Mutating a nanobody against a DUF3558 domain-containing protein

The target is a DUF3558 domain-containing protein from an Acidimicrobiia bacterium: MKRAVALLLLTASACSSTNGLNIYESSGLDEAVSLEIVVDGEDGSQQWMTVSEDGQVQGLAELLDESLAEVDADDCASTVTVKFYSSDASNQQLEVGCDRIRLARAAGEPTYAAPEFAAAIREMVSDLPSP

The starting nanobody, numbered sequentially rather than by an antibody scheme, is: QVQLVETGGGLVQPGGSLKLSCAASGSTSSIFMTGWYRQAPGKQRELVATMFRSGRIYSEDSVKGRFTISRDNAKNTVYLQMNSLKPEDTAVYYCNALARVGGWENYWGQGTQVTVSS

Predicted complex (target, then binder):
Amino acid sequence: MKRAVALLLLTASACSSTNGLNIYESSGLDEAVSLEIVVDGEDGSQQWMTVSEDGQVQGLAELLDESLAEVDADDCASTVTVKFYSSDASNQQLEVGCDRIRLARAAGEPTYAAPEFAAAIREMVSDLPSP
Amino acid sequence: QVQLVETGGGLVQPGGSLKLSCAASGSTSSIFMTGWYRQAPGKQRELVATMFRSGRIYSEDSVKGRFTISRDNAKNTVYLQMNSLKPEDTAVYYCNALARVGGWENYWGQGTQVTVSS
Repeated sequence: MKRAVALLLLTASACSSTNGLNIYESSGLDEAVSLEIVVDGEDGSQQWMTVSEDGQVQGLAELLDESLAEVDADDCASTVTVKFYSSDASNQQLEVGCDRIRLARAAGEPTYAAPEFAAAIREMVSDLPSP
Repeated sequence: QVQLVETGGGLVQPGGSLKLSCAASGSTSSIFMTGWYRQAPGKQRELVATMFRSGRIYSEDSVKGRFTISRDNAKNTVYLQMNSLKPEDTAVYYCNALARVGGWENYWGQGTQVTVSS
């Protein structure tokens, strides 16, 4: 309800961005009820965490509720994947760089600047122990 | 383990103010997010405001400008300052922490009742 009104206002405010995309809106993240974070280690190991309180999921997702500028891919060494899940188990997958994100649907998807989101995700995983 | 204790609830007139406190104990350095949720009778629990370890804040639109989340790290306490209270703010208010204690787990306090009535 309030997100729909806010999204309309944010869309009007974002008219100055020529290549911007609001991923919160375009990927339907307002429907997300859980998320999974996957961290790939340099040794081939993988770690997971799940956030299953929908208020916490929405707090994170709303960091993407603005017009995000398209940027070049970075060469950030570590890759973190975030999967947002809706109640029907459909998901949207993002690759999270140092300060940017990419929709992980297909090769060649654009990269978008998302420093606040990337920082939040990387803070969450910074203390993960090895499996 | 993390334990959370809420205080500061009560009965208040419309337009009034309350300050809720959430005191954390135990493995408090493992807390990533601390937030305030509320649940009115017959409704789903909803997020009010949350604070990341970094200090970044998110608040629901319905409370922006009226409610402020803050913290005192020396006391391991997170606060919710509620101003311009309305009858629709009547609910049990819960503190929540997302923390890494072994695994990632959610910790909840017992709740504190806030009643706004004329």

All structures and binding outcomes here are computed predictions, and none comes from an experiment.

Round 1 makes F52W in the binder's CDR2, where F52 rests against L60 on a target helix. The result is a predicted loss. The variant cannot be placed reliably on the target, so its contacts are unknown, but the double ring may be too bulky here.

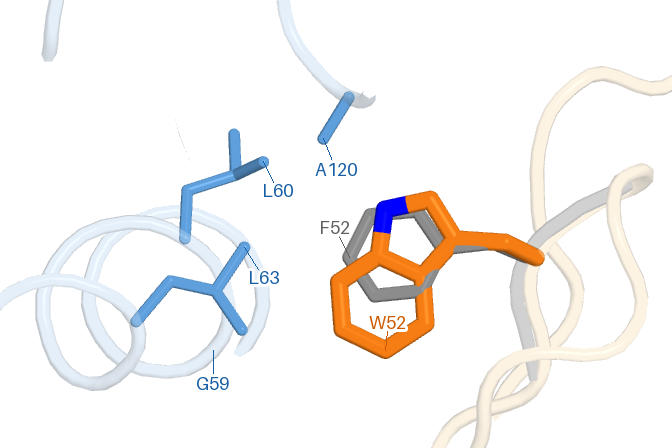
F52W overlaid on the earlier pose near target L60 and L63, with the old side chain gray, the new one orange and target residues blue. In every panel, a dashed line is a polar contact in that particular model; the text counts only contacts that most of the models share.

Round 2 tries N106D in CDR3, changing a residue that hydrogen-bonds to target Q56. This brings a predicted loss, with no dependable model of the complex. Aspartate keeps the shape of asparagine but trades its hydrogen-bond donor for a negative charge, which may be unwelcome near target E53.

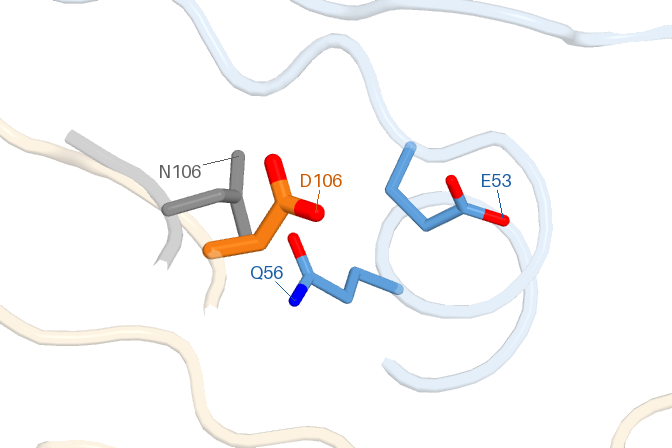
N106D beside target E53 and Q56.

In round 3, F32V alters a CDR1 ring that lies against target A120, E123 and M124. A predicted loss follows, and the binding position becomes uncertain. Valine is probably too short to cover this stretch of helix.

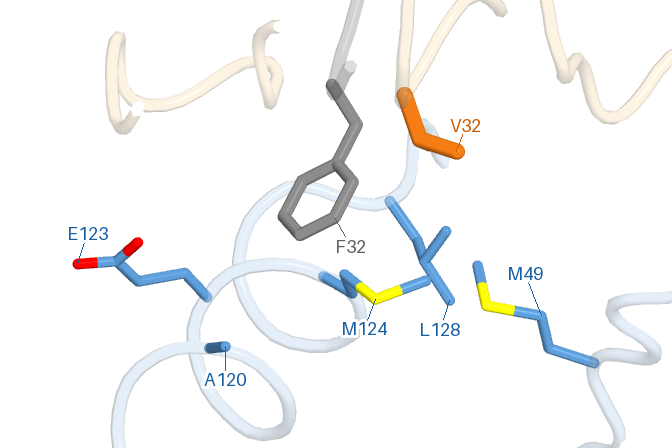
F32V with target A120, E123 and M124.

Round 4 returns to the binder's hydrogen bond with target Q56, using N106M. It too gives a predicted loss and no trustworthy structure. Methionine is uncharged but a poor hydrogen-bond partner, suggesting that the polar group itself matters.

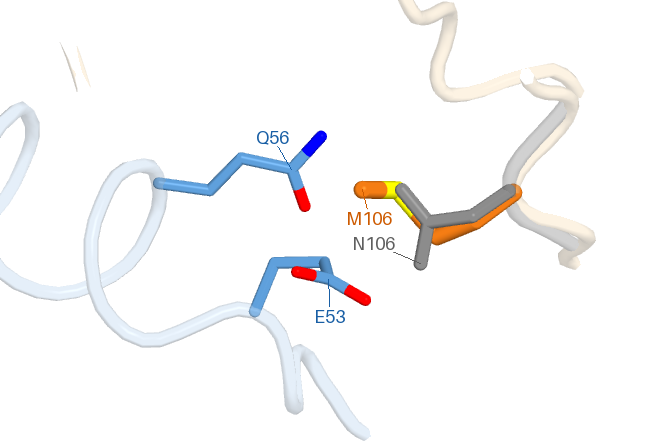
N106M overlaid on the earlier pose near target E53 and Q56.

Round 5 makes N96E at another CDR3 residue that hydrogen-bonds to target Q56. The outcome is a predicted loss, with the new contacts unresolved. Glutamate's extra length could spoil the bond, and its charge could repel target E53.

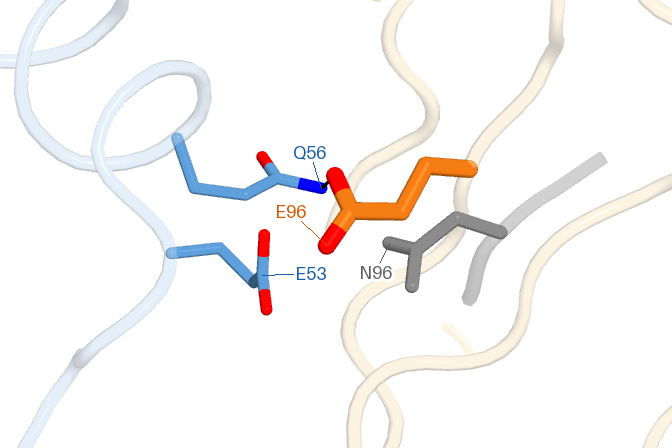
N96E beside target E53 and Q56.

Round 6 tests R56N in CDR2. The arginine touches target L63 and forms a salt bridge with target E116. Replacing it causes a predicted loss and leaves the placement in doubt. Short, neutral asparagine presumably supplies neither the reach nor the charge pairing.

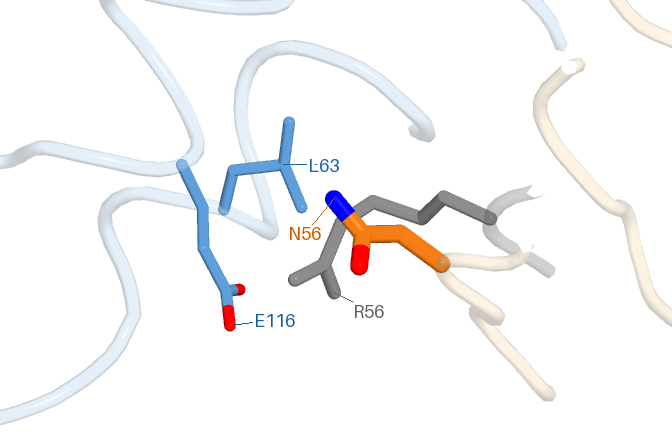
R56N with target L63 and E116.

Round 7 pairs L98T and W104Y in CDR3. Binder L98 contacts target Q56, while binder W104 covers target M49 and M124. Together they yield a predicted loss, without a settled complex. Both mutations remove nonpolar surface, a plausible cause, but their effects cannot be separated.

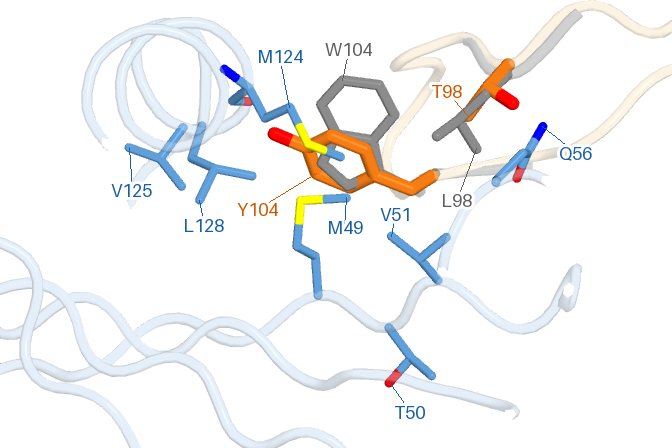
L98T and W104Y overlaid on the earlier pose near target M49, Q56 and M124.

Round 8 combines S54D, at a CDR2 position with no consistent target contact, and N96L, at a hydrogen-bond partner of target Q56. Again there is a predicted loss, and no clear binding arrangement emerges. Leucine's side chain cannot hydrogen-bond, and aspartate adds negative charge against an acidic target, so either could be responsible.

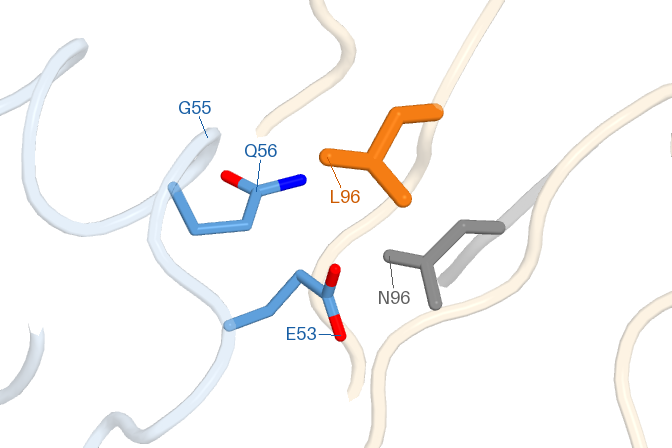
N96L near target E53, G55 and Q56.

Round 9 makes R53H in CDR2, where the arginine only grazes target E123. Predicted binding is essentially unchanged, so the starting design remains the current lead. The histidine lies against E123 and hydrogen-bonds to it, perhaps just making up for the charge it gives away. An added contact need not improve a design.

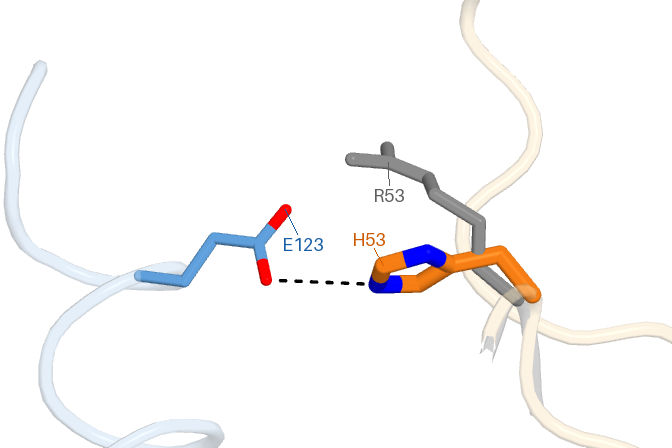
R53H beside target E123, with the old binder overlaid on the new pose.

Round 10 tries F52Y on the CDR2 ring that contacts target L60. The predicted gain is large, and this variant becomes the current lead. Binder Y52 now sits against target L63, E116 and A120, spanning two helices. Elsewhere, binder M33, L47 and T50 pick up contacts with target L60, D54 and G55, respectively. Tyrosine keeps a single ring, avoiding tryptophan's bulk, and adds a polar tip that may suit the surroundings of E116. The scattered new contacts suggest that the whole binding face settles more snugly.

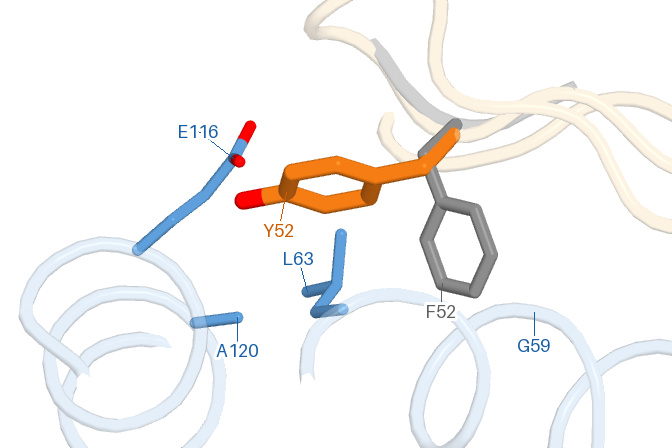
F52Y with target L63, E116 and A120, the old binder overlaid on the new pose.

Round 11 introduces Y58Q into this lead, replacing a CDR2 ring that leans on target Q58 and E62. A large predicted loss results, and the complex is poorly defined. Glutamine is polar too, but probably cannot replace a broad, flat face against the helix.

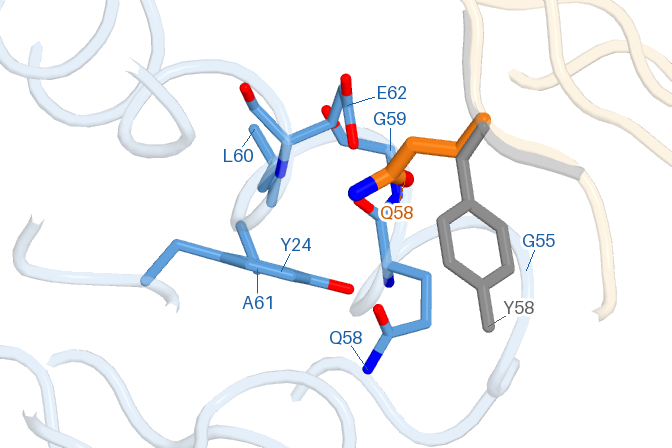
Y58Q overlaid on the earlier pose near target Q58 and E62.

Round 12 joins N96S with W104Y. In the current lead, binder N96 only brushes target Q56, while binder W104 touches target M49, E123 and M124 and hydrogen-bonds to the M124 backbone. The pair produces a large predicted loss with no reliable placement. Tyrosine may fail to reproduce tryptophan's coverage and hydrogen bond, although neither this round nor round 7 isolates that mutation.

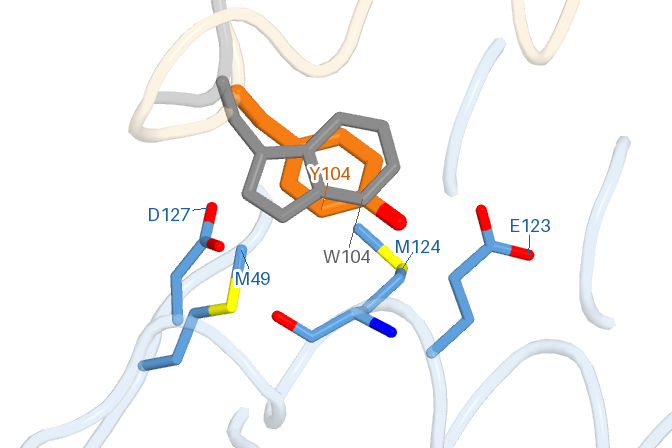
W104Y overlaid on the earlier pose near target M49, E123 and M124.

Round 13 makes F32S and Y52H. Binder F32 currently contacts target L60, A120, E123 and M124, and binder Y52 contacts target L63, E116 and A120. The predicted loss is large. S32 holds no consistent contact, and H52 merely skims target L60 and A120. Binder R56 also loses a salt bridge to target E66, though binder T50 gains a hydrogen bond to the backbone of target G55. Shrinking both side chains likely strips away too much nonpolar contact.

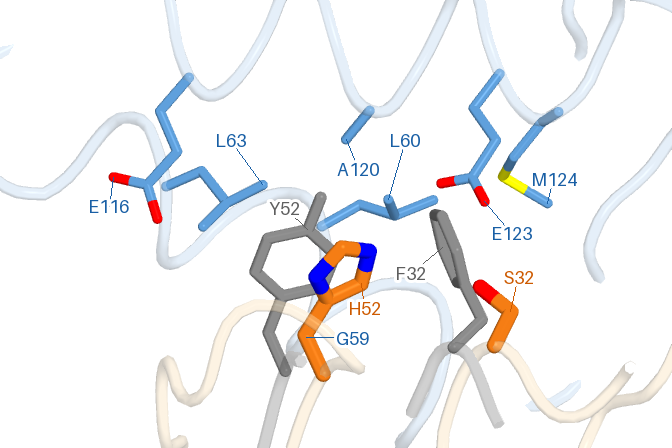
F32S and Y52H with target L60, L63, A120 and M124.

Round 14 tests L98W in CDR3, where leucine touches target Q56. This gives a predicted gain, and the mutation joins F52Y in the current lead. W98 keeps the Q56 contact and also reaches target M49 and V51 on a strand and M124 on a helix, while binder F32 gives up target L60. The larger ring appears to fill a hydrophobic patch that leucine could not reach.

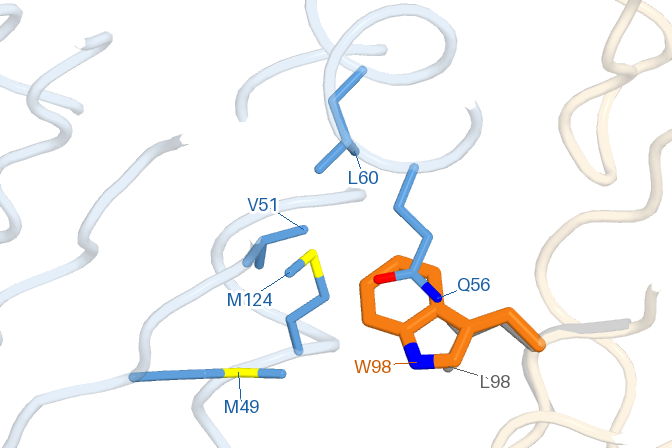
L98W among target M49, V51, Q56 and M124.

Round 15 makes R100Y in CDR3. The arginine forms a salt bridge with target D127 and hydrogen-bonds to target S126 and the backbone of target E123. The swap leads to a large predicted loss and an uncertain binding position. Removing the positive charge beside D127 is the likeliest explanation.

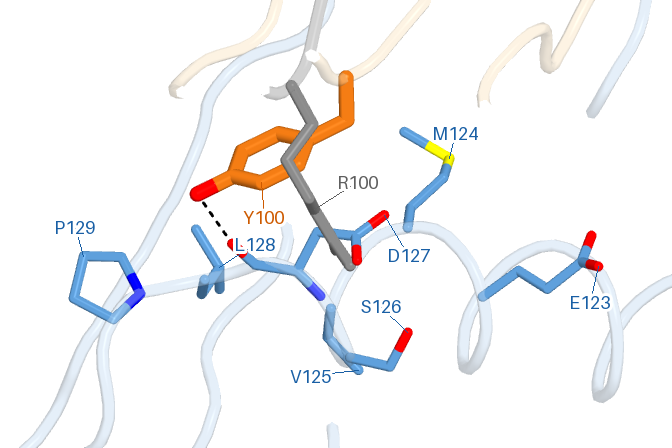
R100Y near target E123, S126 and D127.

Round 16 combines F32L and Y52R. Binder F32 lies on target A120, E123 and M124, and binder Y52 on target L63, E116 and A120. A large predicted loss follows, with no dependable contacts to inspect. Both positions lose an aromatic ring, and either may need that rigid shape more than leucine's hydrophobicity or arginine's charge.

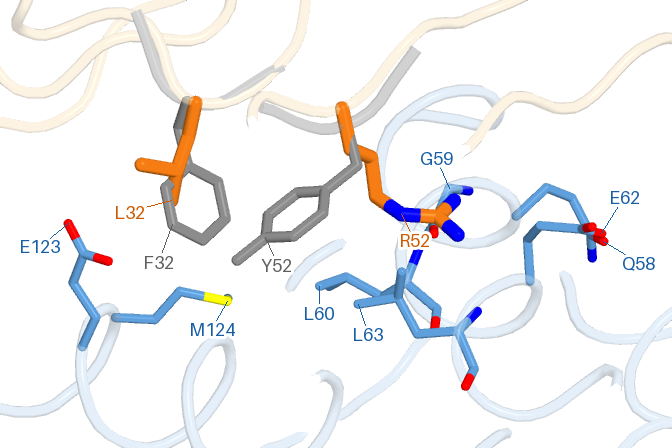
F32L and Y52R overlaid on the earlier pose near target L60, L63, E123 and M124.

Round 17 pairs R100K with N106T. Binder R100 engages target E123, S126 and D127, and binder N106 hydrogen-bonds to target Q56. The outcome is a predicted gain, and both mutations enter the current lead. K100 keeps the D127 salt bridge and the S126 hydrogen bond but drops the bond to the E123 backbone, while T106 still bonds to Q56. Binder W98 trades target M49 for L60. Both mutations preserve the chemistry of their positions, which may be why they are tolerated. The contacts do not clearly explain the gain, however, and neither mutation can be credited alone.

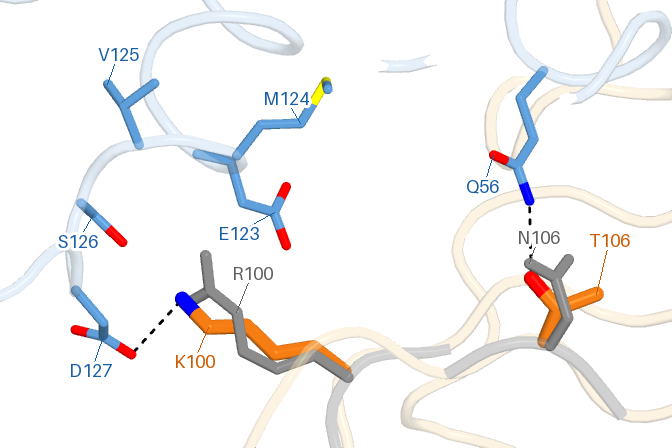
R100K and N106T with target Q56, S126 and D127.

The best design overall carries F52Y, L98W, R100K and N106T, a large predicted gain over the start, with a confidently modelled interface: QVQLVETGGGLVQPGGSLKLSCAASGSTSSIFMTGWYRQAPGKQRELVATMYRSGRIYSEDSVKGRFTISRDNAKNTVYLQMNSLKPEDTAVYYCNAWAKVGGWETYWGQGTQVTVSS

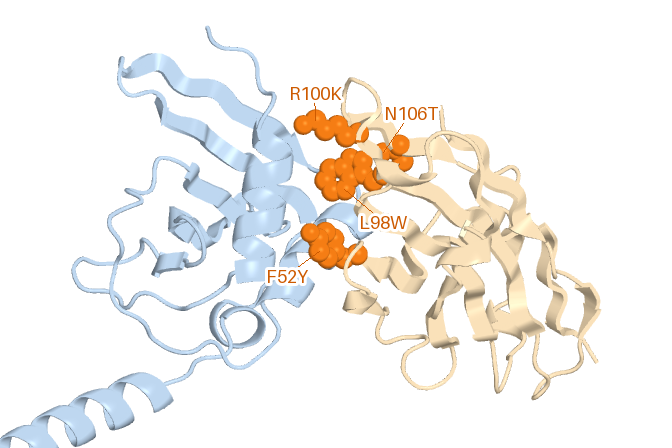
The whole final complex, with the target pale blue, the binder pale orange and side chains that differ from the start as orange spheres.

The predictions favor a binder that lays aromatic side chains across the target's helices and adjoining strand. Binder F32 covers target A120, E123 and M124, binder Y52 spans target L63, E116 and A120, and binder Y58 rests on target Q58 and E62. In CDR3, W98 and W104 together cover target M49, V51, L60 and M124. Tyrosine at 52 and tryptophan at 98 have the clearest support, since each gives a predicted gain alone.

Around these rings, the predictions favor positive charges facing acidic residues: binder R56 with target E66 and E116, and lysine or arginine at binder position 100 with target D127. Binder position 106 suits a small, neutral hydrogen-bond partner for target Q56. Framework residues Y37, L47 and W108 contact target E53 to G55, though their importance is untested.

The changes to avoid, by these predictions, are removing the binder's rings at 32 or 58, enlarging 52 to tryptophan, neutralizing 56 or 100, putting an acid at 96 or 106, and putting methionine at 106. Shrinking 98 or 104 also looks unfavorable, but that evidence comes only from paired mutations.